# An antibody Fv against a Bacillus DNA-binding protein

The antibody covered a largely hydrophobic surface of a Bacillus DNA-binding protein: an exposed strand, the acidic turn after it, and the neighbouring N-terminal segment.

Target: MMKVLLREDIANRWAVSVERIQELVARDPIFPKPYMILLSEENLYLETDIIAYEMLHVELTRVYIRGRNLRSFL

Starting design: VH: QVQLVQSGAEVKKPGASVKVSCKASGYNVTGSAINWMRQAPGQGLEWMGWIIFLSGLTKYADKFQGRVTFTLDTSISTAYMELSRLRSDDTAVYYCARELPNIRYLDYWGQGTLVTVSS VL: DVVMTQSPLSLPVTLGQPASISCRSSQSVVNKDGINYLHWYLQKPGQSPQLLIYKASNRASGVPDRFSGSGSGTDFTLKISRVEAEDVGVYYCMQGLHSPPTFGQGTKLEIK

Here is the predicted structure of the unmutated complex.
């Protein structure tokens, strides 16, 4: 089954606020493109694209340390 | 031919729940969303949220969060809206409507389902 | 929530005459891509809404060319060049950019 994530799902996954995800999307040109956009201005992401992004950012590959590193990264 | 066919009218008492179905036909539903709206008698339209066929992911309008649940039966291309703890001001016609990806508008609507909540 | 304000709320029109409906949003509904996410629906008596105009100015499939939409940002207009009896109903604008999506209060078009 293909898993689809909201911005809030990504925020929860990385233990950051949705506002921080929005800032990252604006700042990083290689952040995944939305798979689809629907009413209520929802960007929907494939989990596989998020995993690929995590593989490019070593600070996201350590769950416990990820939250601390991600806070400085974001 | 794209068609959204909804279940029939319901009469409920306050405190009950109602479940409305919306069967989609005439297109490949996989990449689409079903949005739900309602229209109280003599009033305008109010958006309730959406569900996507691909994964069952939902978005609910804040007003309905905690009272509404969207589900799917993908084997029959059908979406469901369940509204719980009904009250008299939930009396309305409930509509489903199709949203294709990236368009942000509703192109085909179901015929509507009247839900009457009365003591 | 983005408030969508329509005028007039009641629009009696003589057959064959033009009609114009205004929709104003409390916030801009133009996205960074230059697209206005403002749509028009017609709800004929006893029917569900049907799409007339999407993205400010595009007619939906099967919609006659006497219907046209215009405007940008916060101010939008739906025009009917020559009203026919089948045009009777309630017209709604809807914005699809901001959360939650919101509808105008409706304009009831009647033949006088």
């Amino acid at each position: 089954m293909m898993k689809v994530l909201l911005r809030e799902d990504i925020a929860n996954r990385w233990a950051v606020s949705v506002e921080r995800i929005q800032e990252l999307v604006a700042r990083d040109p290689i952040f995944p493109k939305p798979y689809m956009i629907l009413l209520s201005e929802e960007n929907l992401y494939l989990e596989t694209d998020i995993i690929a992004y995590e593989m490019l950012h070593v600070e996201l590959t350590r769950v416990y340390i990820r939250g601390r590193n991600l806070r400085s990264f974001l | 031919q794209v068609q959204l066919v909804q279940s029939g009218a319901e009469v409920k008492k306050p405190g009950a729940s109602v479940k409305v179905s919306c069967k989609a036909s005439g297109y490949n539903v996989t990449g689409s969303a079903i949005n739900w709206m309602r229209q109280a008698p003599g009033q305008g339209l109010e958006w309730m949220g959406w569900i996507i066929f691909l994964s069952g992911l939902t978005k609910y309008a804040d007003k309905f969060q905690g009272r509404v649940t969207f589900t799917l039966d993908t084997s029959i291309s059908t979406a469901y809206m369940e509204l719980s703890r009904l009250r008299s001001d939930d009396t309305a016609v409930y509509y489903c409507a199709r949203e294709l990806p990236n368009i942000r508008y509703l192109d085909y609507w179901g015929q509507g389902t009247l839900v009457t909540v009365s003591s | 929530d983005v408030v969508m304000t329509q005028s007039p709320l009641s629009l009696p029109v003589t057959l064959g005459q033009p009609a114009s409906i205004s929709c104003r949003s409390s916030q801009s509904v133009v996205n960074k891509d230059g697209i206005n996410y403002l749509h028009w629906y017609l709800q004929k008596p006893g029917q569900s809404p049907q799409l007339l105009i999407y993205k400010a100015s595009n007619r939906a499939s099967g919609v006659p060319d006497r219907f046209s939409g215009s405007g940008s940002g916060t101010d939008f207009t739906l025009k009917i060049s020559r009203v026919e009896a089948e045009d009777v109903g309630v017209y709604y604008c809807m914005q699809g950019l901001h959360s939650p999506p919101t509808f105008g209060q409706g304009t009831k078009l009647e033949i006088k």

All structures and outcomes came from a prediction model and its scoring of the interface, and none was confirmed by experiment. Numbering is sequential along each chain and follows no antibody scheme. Binder residues are marked VH or VL, and unmarked residues belong to the target.

At the start, VH Ala33, Trp50 and Glu99 surrounded the target's Leu38, while VH Leu106, VL Met94 and VL Pro101 gathered around Leu39. CDR-H2 reached across Met2, Val4 and Leu6. Each round applied one or more swaps to the incumbent, the best design so far.

## The central strand and its turn

Round 1 combined VH E99V, VH N102Q and VL L97N, and computed binding went down. Hydrogen bonds from VH Glu99 and VH Asn102 to the backbone of Leu39 and Ile37, respectively, disappeared. New bonds from VL to Ser40 and Glu41 apparently could not replace that hold on the strand.

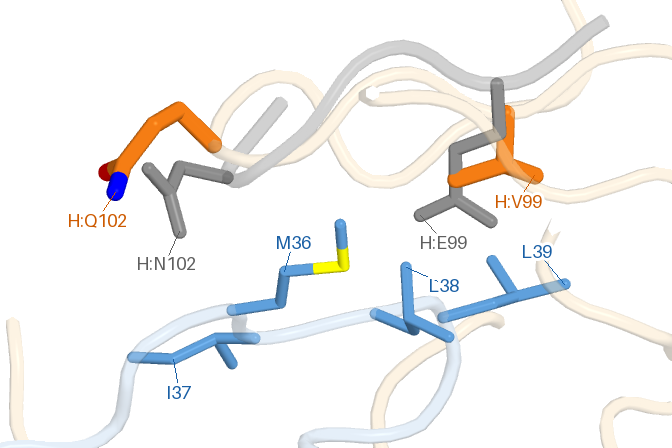
VH E99V and N102Q beside Met36 to Leu39, with old side chains gray, new ones orange and target residues blue. In every panel, a dashed line is a polar contact in that particular model; the discussion ignores those that don't recur across predictions.

Round 2 tried VH W50M, which was far inferior by the score. The tryptophan had lain against Leu38, Glu42 and Leu44 and hydrogen-bonded to the Leu39 backbone. With methionine, the complex could not be modelled reliably, suggesting that a thin, flexible chain was a poor substitute for the broad ring.

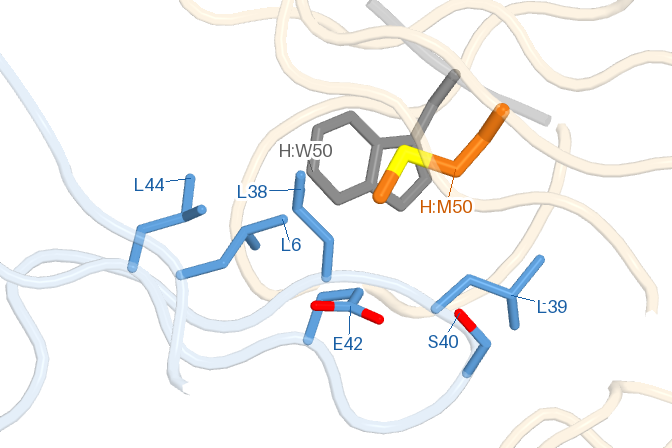
VH W50M among Leu38, Leu39, Glu42 and Leu44.

In round 3, VH R104P was predicted to improve binding and gave a new incumbent. Arginine had rested on Ile37, whereas proline only grazed Leu39. VH Trp50 lost its hydrogen bond, but VL Gly96 gained a backbone bond with Ser40, VL Leu97 settled against Glu41, and VH Lys59 paired with Glu8. Proline restricts the backbone and may have helped seat the neighbouring loops.

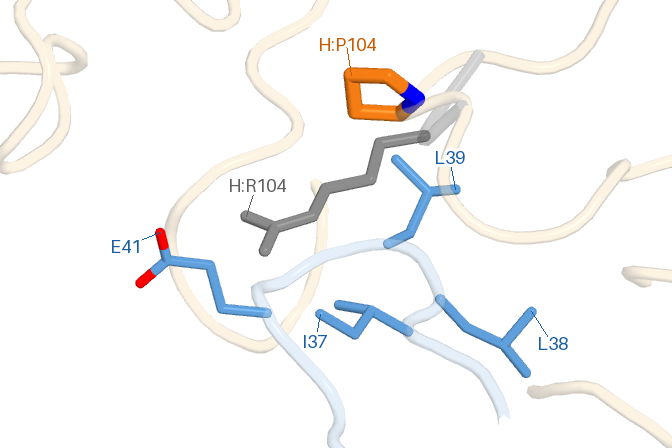
VH R104P near Ile37, Leu39 and Glu41.

Round 4 introduced VL L97R, and computed binding held level, so the swap was dropped. Arginine kept the contact with Glu41 and added a salt bridge to it, while the bridge between VH Lys59 and Glu8 vanished.

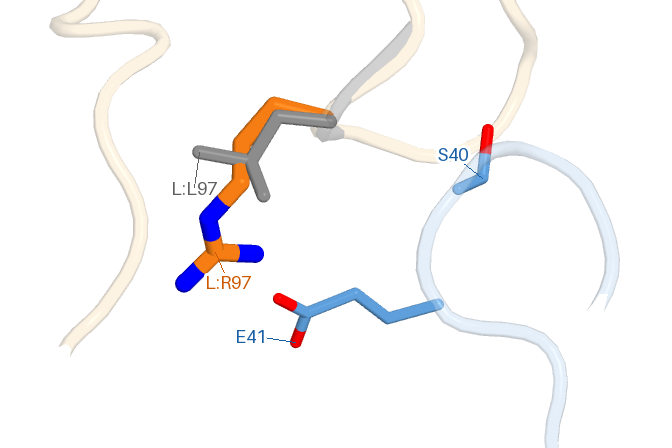
VL L97R beside Ser40 and Glu41.

## CDR-H2 and the rim of the site

Round 5 made VH N35T, L57F, T58S and P101L, and computed binding fell sharply. VH Leu57 had covered Val4 and Leu6, and VH Pro101 had touched Met36, while the other two positions made little contact. No dependable complex emerged, so the cause could not be traced.

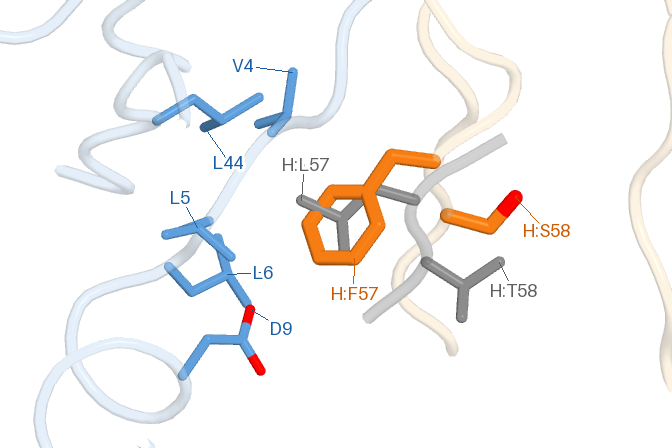
VH L57F and T58S near Val4, Leu6 and Asp9.

Round 6, with VH L54S, S55A, L57K and P101E, was superior by the score, and all four swaps were carried forward. VH Ser54 exchanged hydrophobic contacts for a hydrogen bond to Tyr35, and VH Ala55 reached Met2 as well as Val4. VH Lys57 still lay over Val4 and Leu6 but added a salt bridge to Asp9, as suits a long hydrocarbon chain with a charged tip. VH Glu101 stayed against Met36. The credit could not be divided among them.

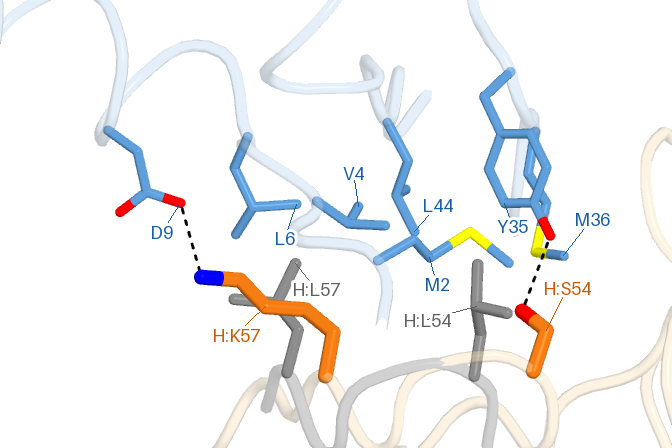
VH L57K and L54S with Val4, Leu6, Asp9 and Tyr35.

Round 7 applied VL L97R to this incumbent, with no appreciable change in computed binding, and it was not kept. The Glu41 salt bridge formed again, this time with nothing lost elsewhere. Perhaps the pairing only repaid the cost of drawing both charges away from water.

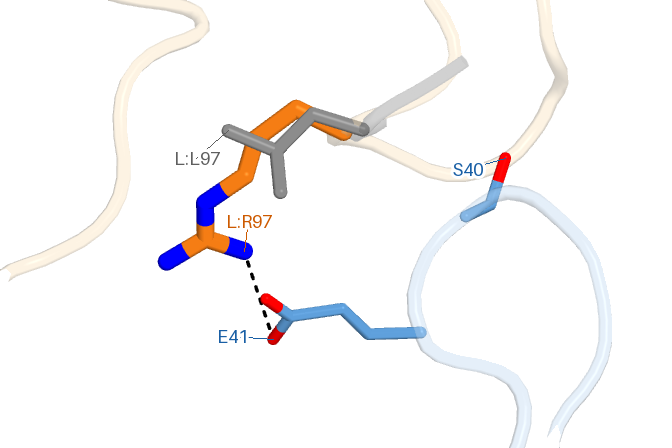
VL L97R with Ser40 and Glu41.

Round 8 brought VH G31R with VL K32S and D33Y, and scored about the same, leaving the incumbent in place. Where glycine had skimmed Met36, arginine lay against it and hydrogen-bonded to Tyr35. However, VH Glu101 left Met36 and VH Asn102 lost a bond to Ile37, possibly cancelling the gain. Neither VL position steadily touched the target before or after.

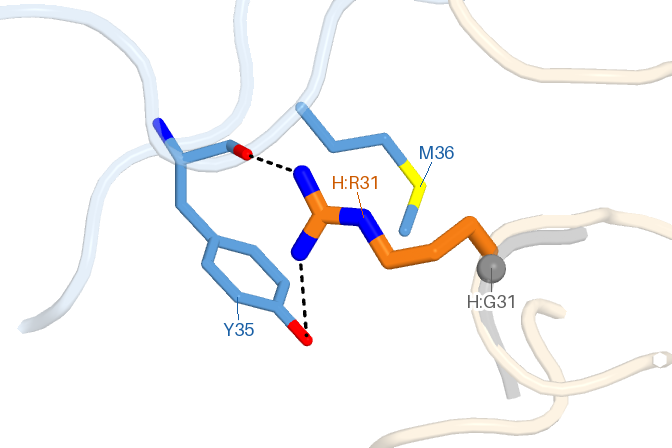
VH G31R beside Tyr35 and Met36.

## The loops around Leu38 and Leu39

In round 9, VH E99L and P104E with VL S99M and P100E were predicted to impair binding severely. VH Leu99 still touched Leu38 and Leu39, but its side chain could not accept the backbone hydrogen bond. VH Glu104 put a negative charge near Glu41, and VH Leu106 came away from Leu39. Any of these could have outweighed the added packing by VL Met99.

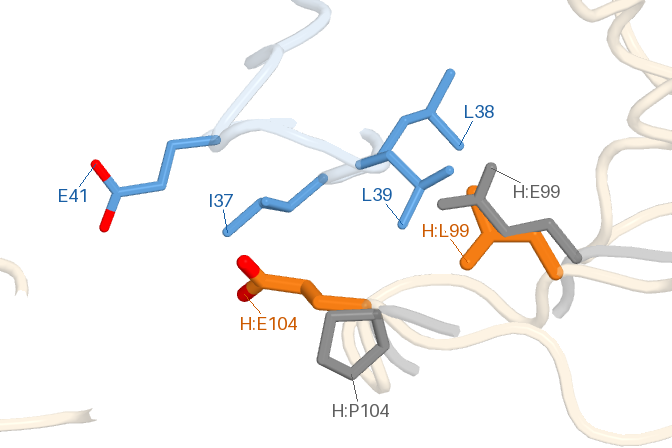
VH E99L and P104E near Ile37, Leu38, Leu39 and Glu41.

Round 10 joined VH E101W and L106V to VL S99L and was far inferior by the score. The tryptophan spread over Tyr35 and Met36, and VL Leu99 met Ser40, but the shorter VH Val106 scarcely reached Leu39. VH Ser54 also lost its bond to Tyr35. Bulk at the edges seemingly did not make up for a looser centre.

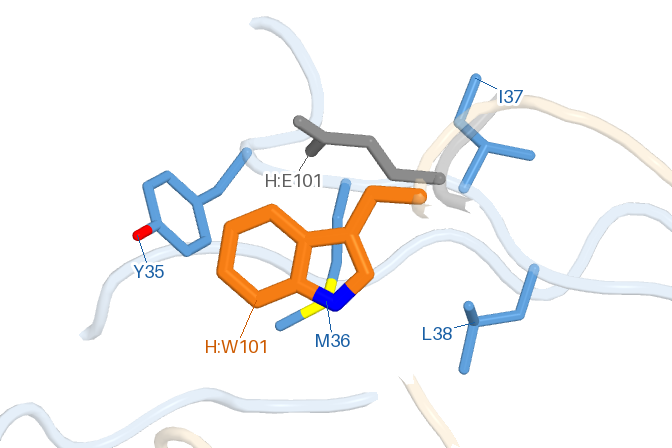
VH E101W along Tyr35 to Leu38.

With VH A33I, K57F, K59R and P104L in round 11, computed binding dropped steeply. In the incumbent, the small VH Ala33 sat against Leu38, and the two lysines paired with Asp9 and Glu42. Crowding or lost charge pairing was plausible, but the variant's placement was too uncertain to tell.

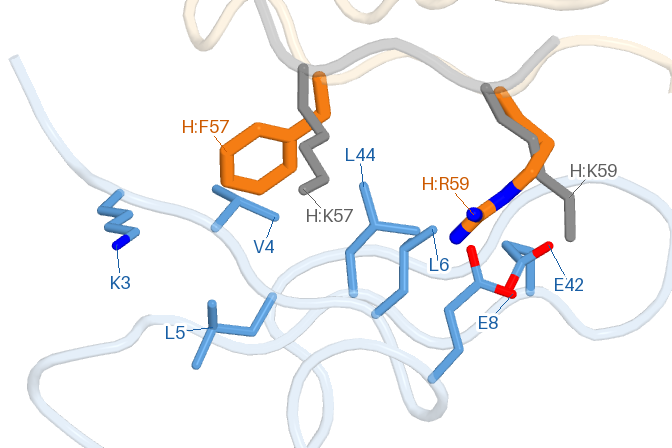
VH K57F and K59R, laid onto the earlier design's pose, near Val4, Leu6, Glu8 and Glu42.

## The strand edge from Tyr35 to Ser40

Round 12 made VH G31R, I52V and E101D; computed binding went up, and the variant became the incumbent. VH Arg31 engaged Tyr35 and its backbone, while VH Val52 kept Met36 but released Leu44. VH Asp101 held Met36 and gained a hydrogen bond to the Ile37 backbone, as VH Asn102 traded its own side-chain bond there for packing. The shorter acid may have fitted the strand edge better, though it was never tested alone.

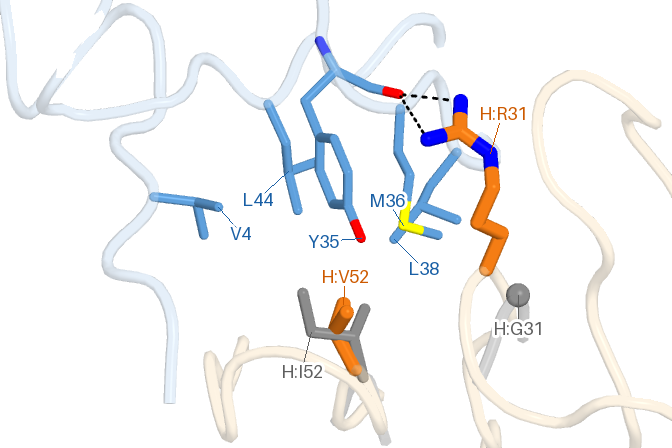
VH I52V and G31R with Tyr35, Met36, Leu38 and Leu44.

Round 13 restored three starting residues through VH A55S, D101P and P104R, which was predicted to impair binding. VH Ser55 no longer reached Met2, proline could not bond to Ile37, and VL Gly96 lost its backbone bond with Ser40. That last change mirrored round 3.

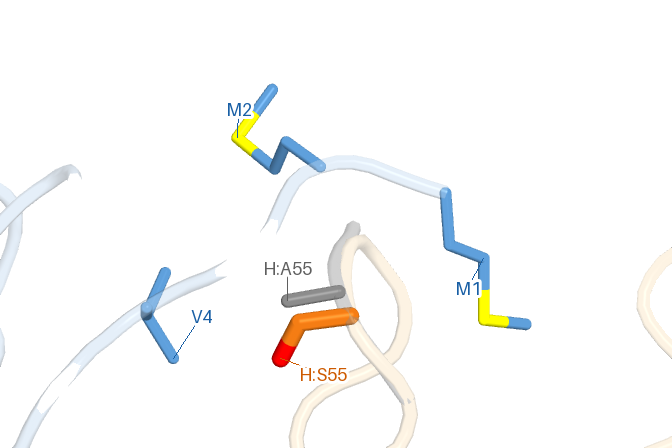
VH A55S beside Met1, Met2 and Val4.

Round 14, carrying VH S32A, K59I and D101M plus VL S99Q, proved inferior by the score. Isoleucine removed the salt bridge to Glu42, methionine gave up the aspartate's bond to Ile37, and VH Arg31 left Tyr35. New hydrogen bonds, including one from VL Gln99 to Glu42, apparently fell short of compensating.

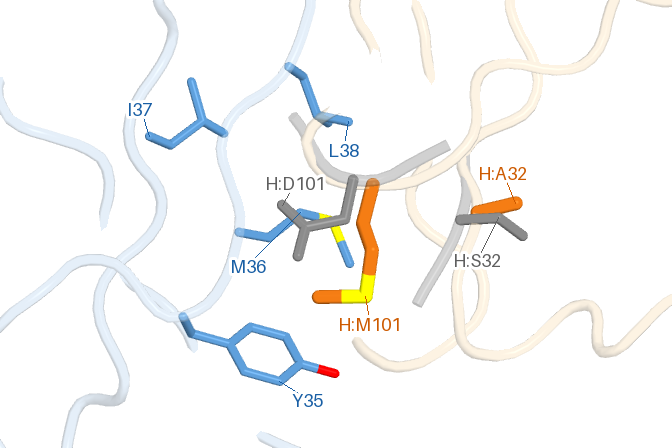
VH D101M and S32A along Tyr35 to Leu38.

Round 15 tested VH R31G alone, and computed binding hardly moved, so the incumbent kept its arginine. Glycine gave up both the packing and the backbone bond at Tyr35. Their apparent dispensability pointed to VH I52V, VH E101D or both as the source of the gain in round 12.

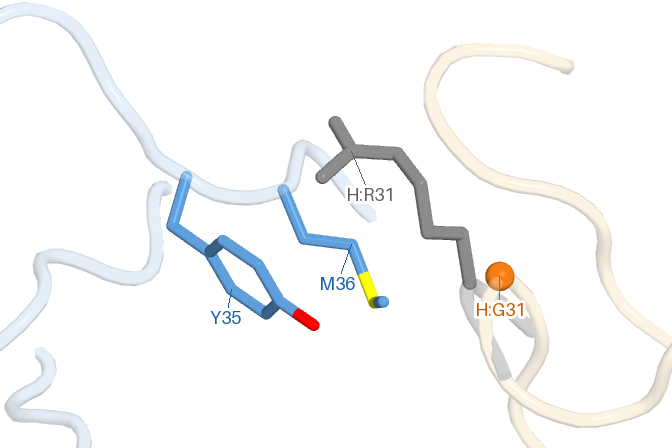
VH R31G next to Tyr35 and Met36.

In round 16, VH R31N, D101L and N102G sent computed binding far down. VH Asn31 lost Tyr35, and both CDR-H3 positions lost their hydrogen bonds to Ile37, although the leucine still touched Met36. Given round 15, the CDR-H3 changes were the likelier cause.

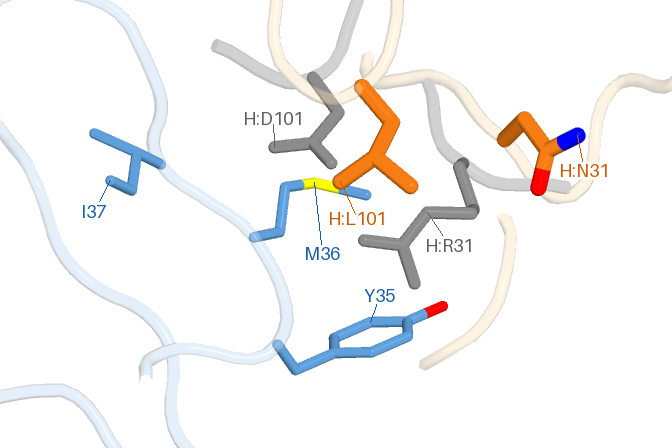
VH D101L and R31N near Tyr35, Met36 and Ile37.

Round 17 tried VL S99N, which was about even by the score and was not adopted. The bond to Ser40 came from the binder's backbone and survived the swap. VL Asn31 gained a bond to Glu41, while VH Trp50 lost touch with Glu42.

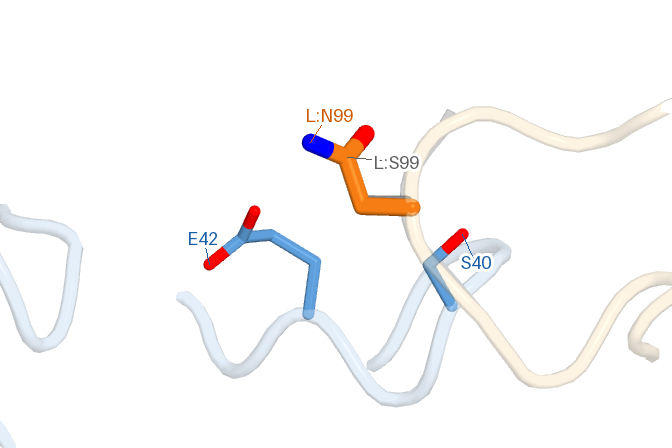
VL S99N beside Ser40 and Glu42.

Round 18 made VH N102M, leaving computed binding essentially unchanged and the incumbent in place. Methionine preserved the backbone pairing and the packing with Ile37, so the asparagine's amide seemed unnecessary in this design.

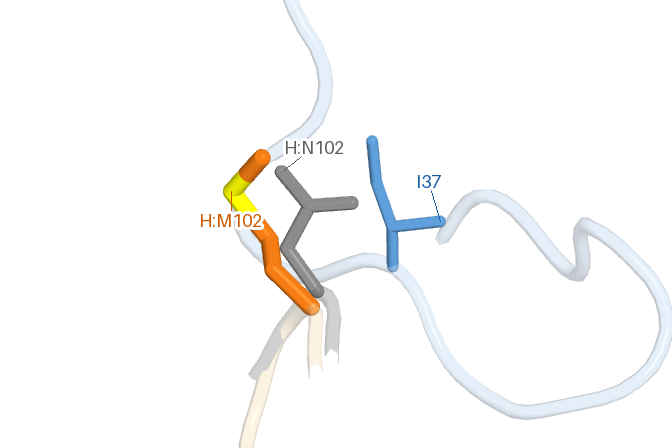
VH N102M next to Ile37.

## The whole interface

The best design was the incumbent from round 12, far superior to the start by the score and with a confidently predicted interface. Relative to the start it carried VH G31R, I52V, L54S, S55A, L57K, P101D and R104P, with VL unchanged.

Final design: VH: QVQLVQSGAEVKKPGASVKVSCKASGYNVTRSAINWMRQAPGQGLEWMGWIVFSAGKTKYADKFQGRVTFTLDTSISTAYMELSRLRSDDTAVYYCARELDNIPYLDYWGQGTLVTVSS VL: DVVMTQSPLSLPVTLGQPASISCRSSQSVVNKDGINYLHWYLQKPGQSPQLLIYKASNRASGVPDRFSGSGSGTDFTLKISRVEAEDVGVYYCMQGLHSPPTFGQGTKLEIK

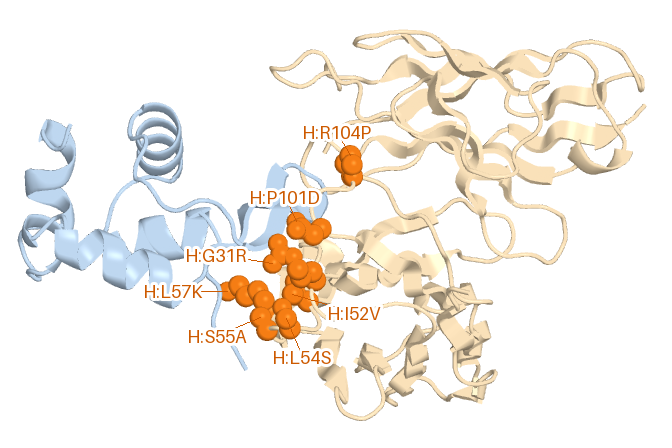
The final complex, with the target pale blue, the binder pale orange and side chains that differ from the start as orange spheres.

The predictions favored a snug hydrophobic enclosure for Leu38 and Leu39, built from the broad VH Trp50, small VH Ala33, VH Leu106, VL Met94 and VL Pro101. They also favored hydrogen bonds to the target's backbone, from acidic side chains at VH 99 and 101 and from the main chain of VH 102 and VL 96, with proline at VH 104. At the rim, the preferred designs had small residues at VH 54 and 55, and lysines at VH 57 and 59 facing Asp9 and Glu42.

Single swaps argued against methionine at VH 50 and arginine at VH 104. Combined swaps argued, less directly, against nonpolar residues at VH 99 or 101, phenylalanine at VH 57, a shorter chain at VH 106, and an acid near Glu41. Extra arginine contacts at Tyr35 or Glu41 added little predicted binding, so the central packing and backbone hydrogen bonds appeared to deserve priority.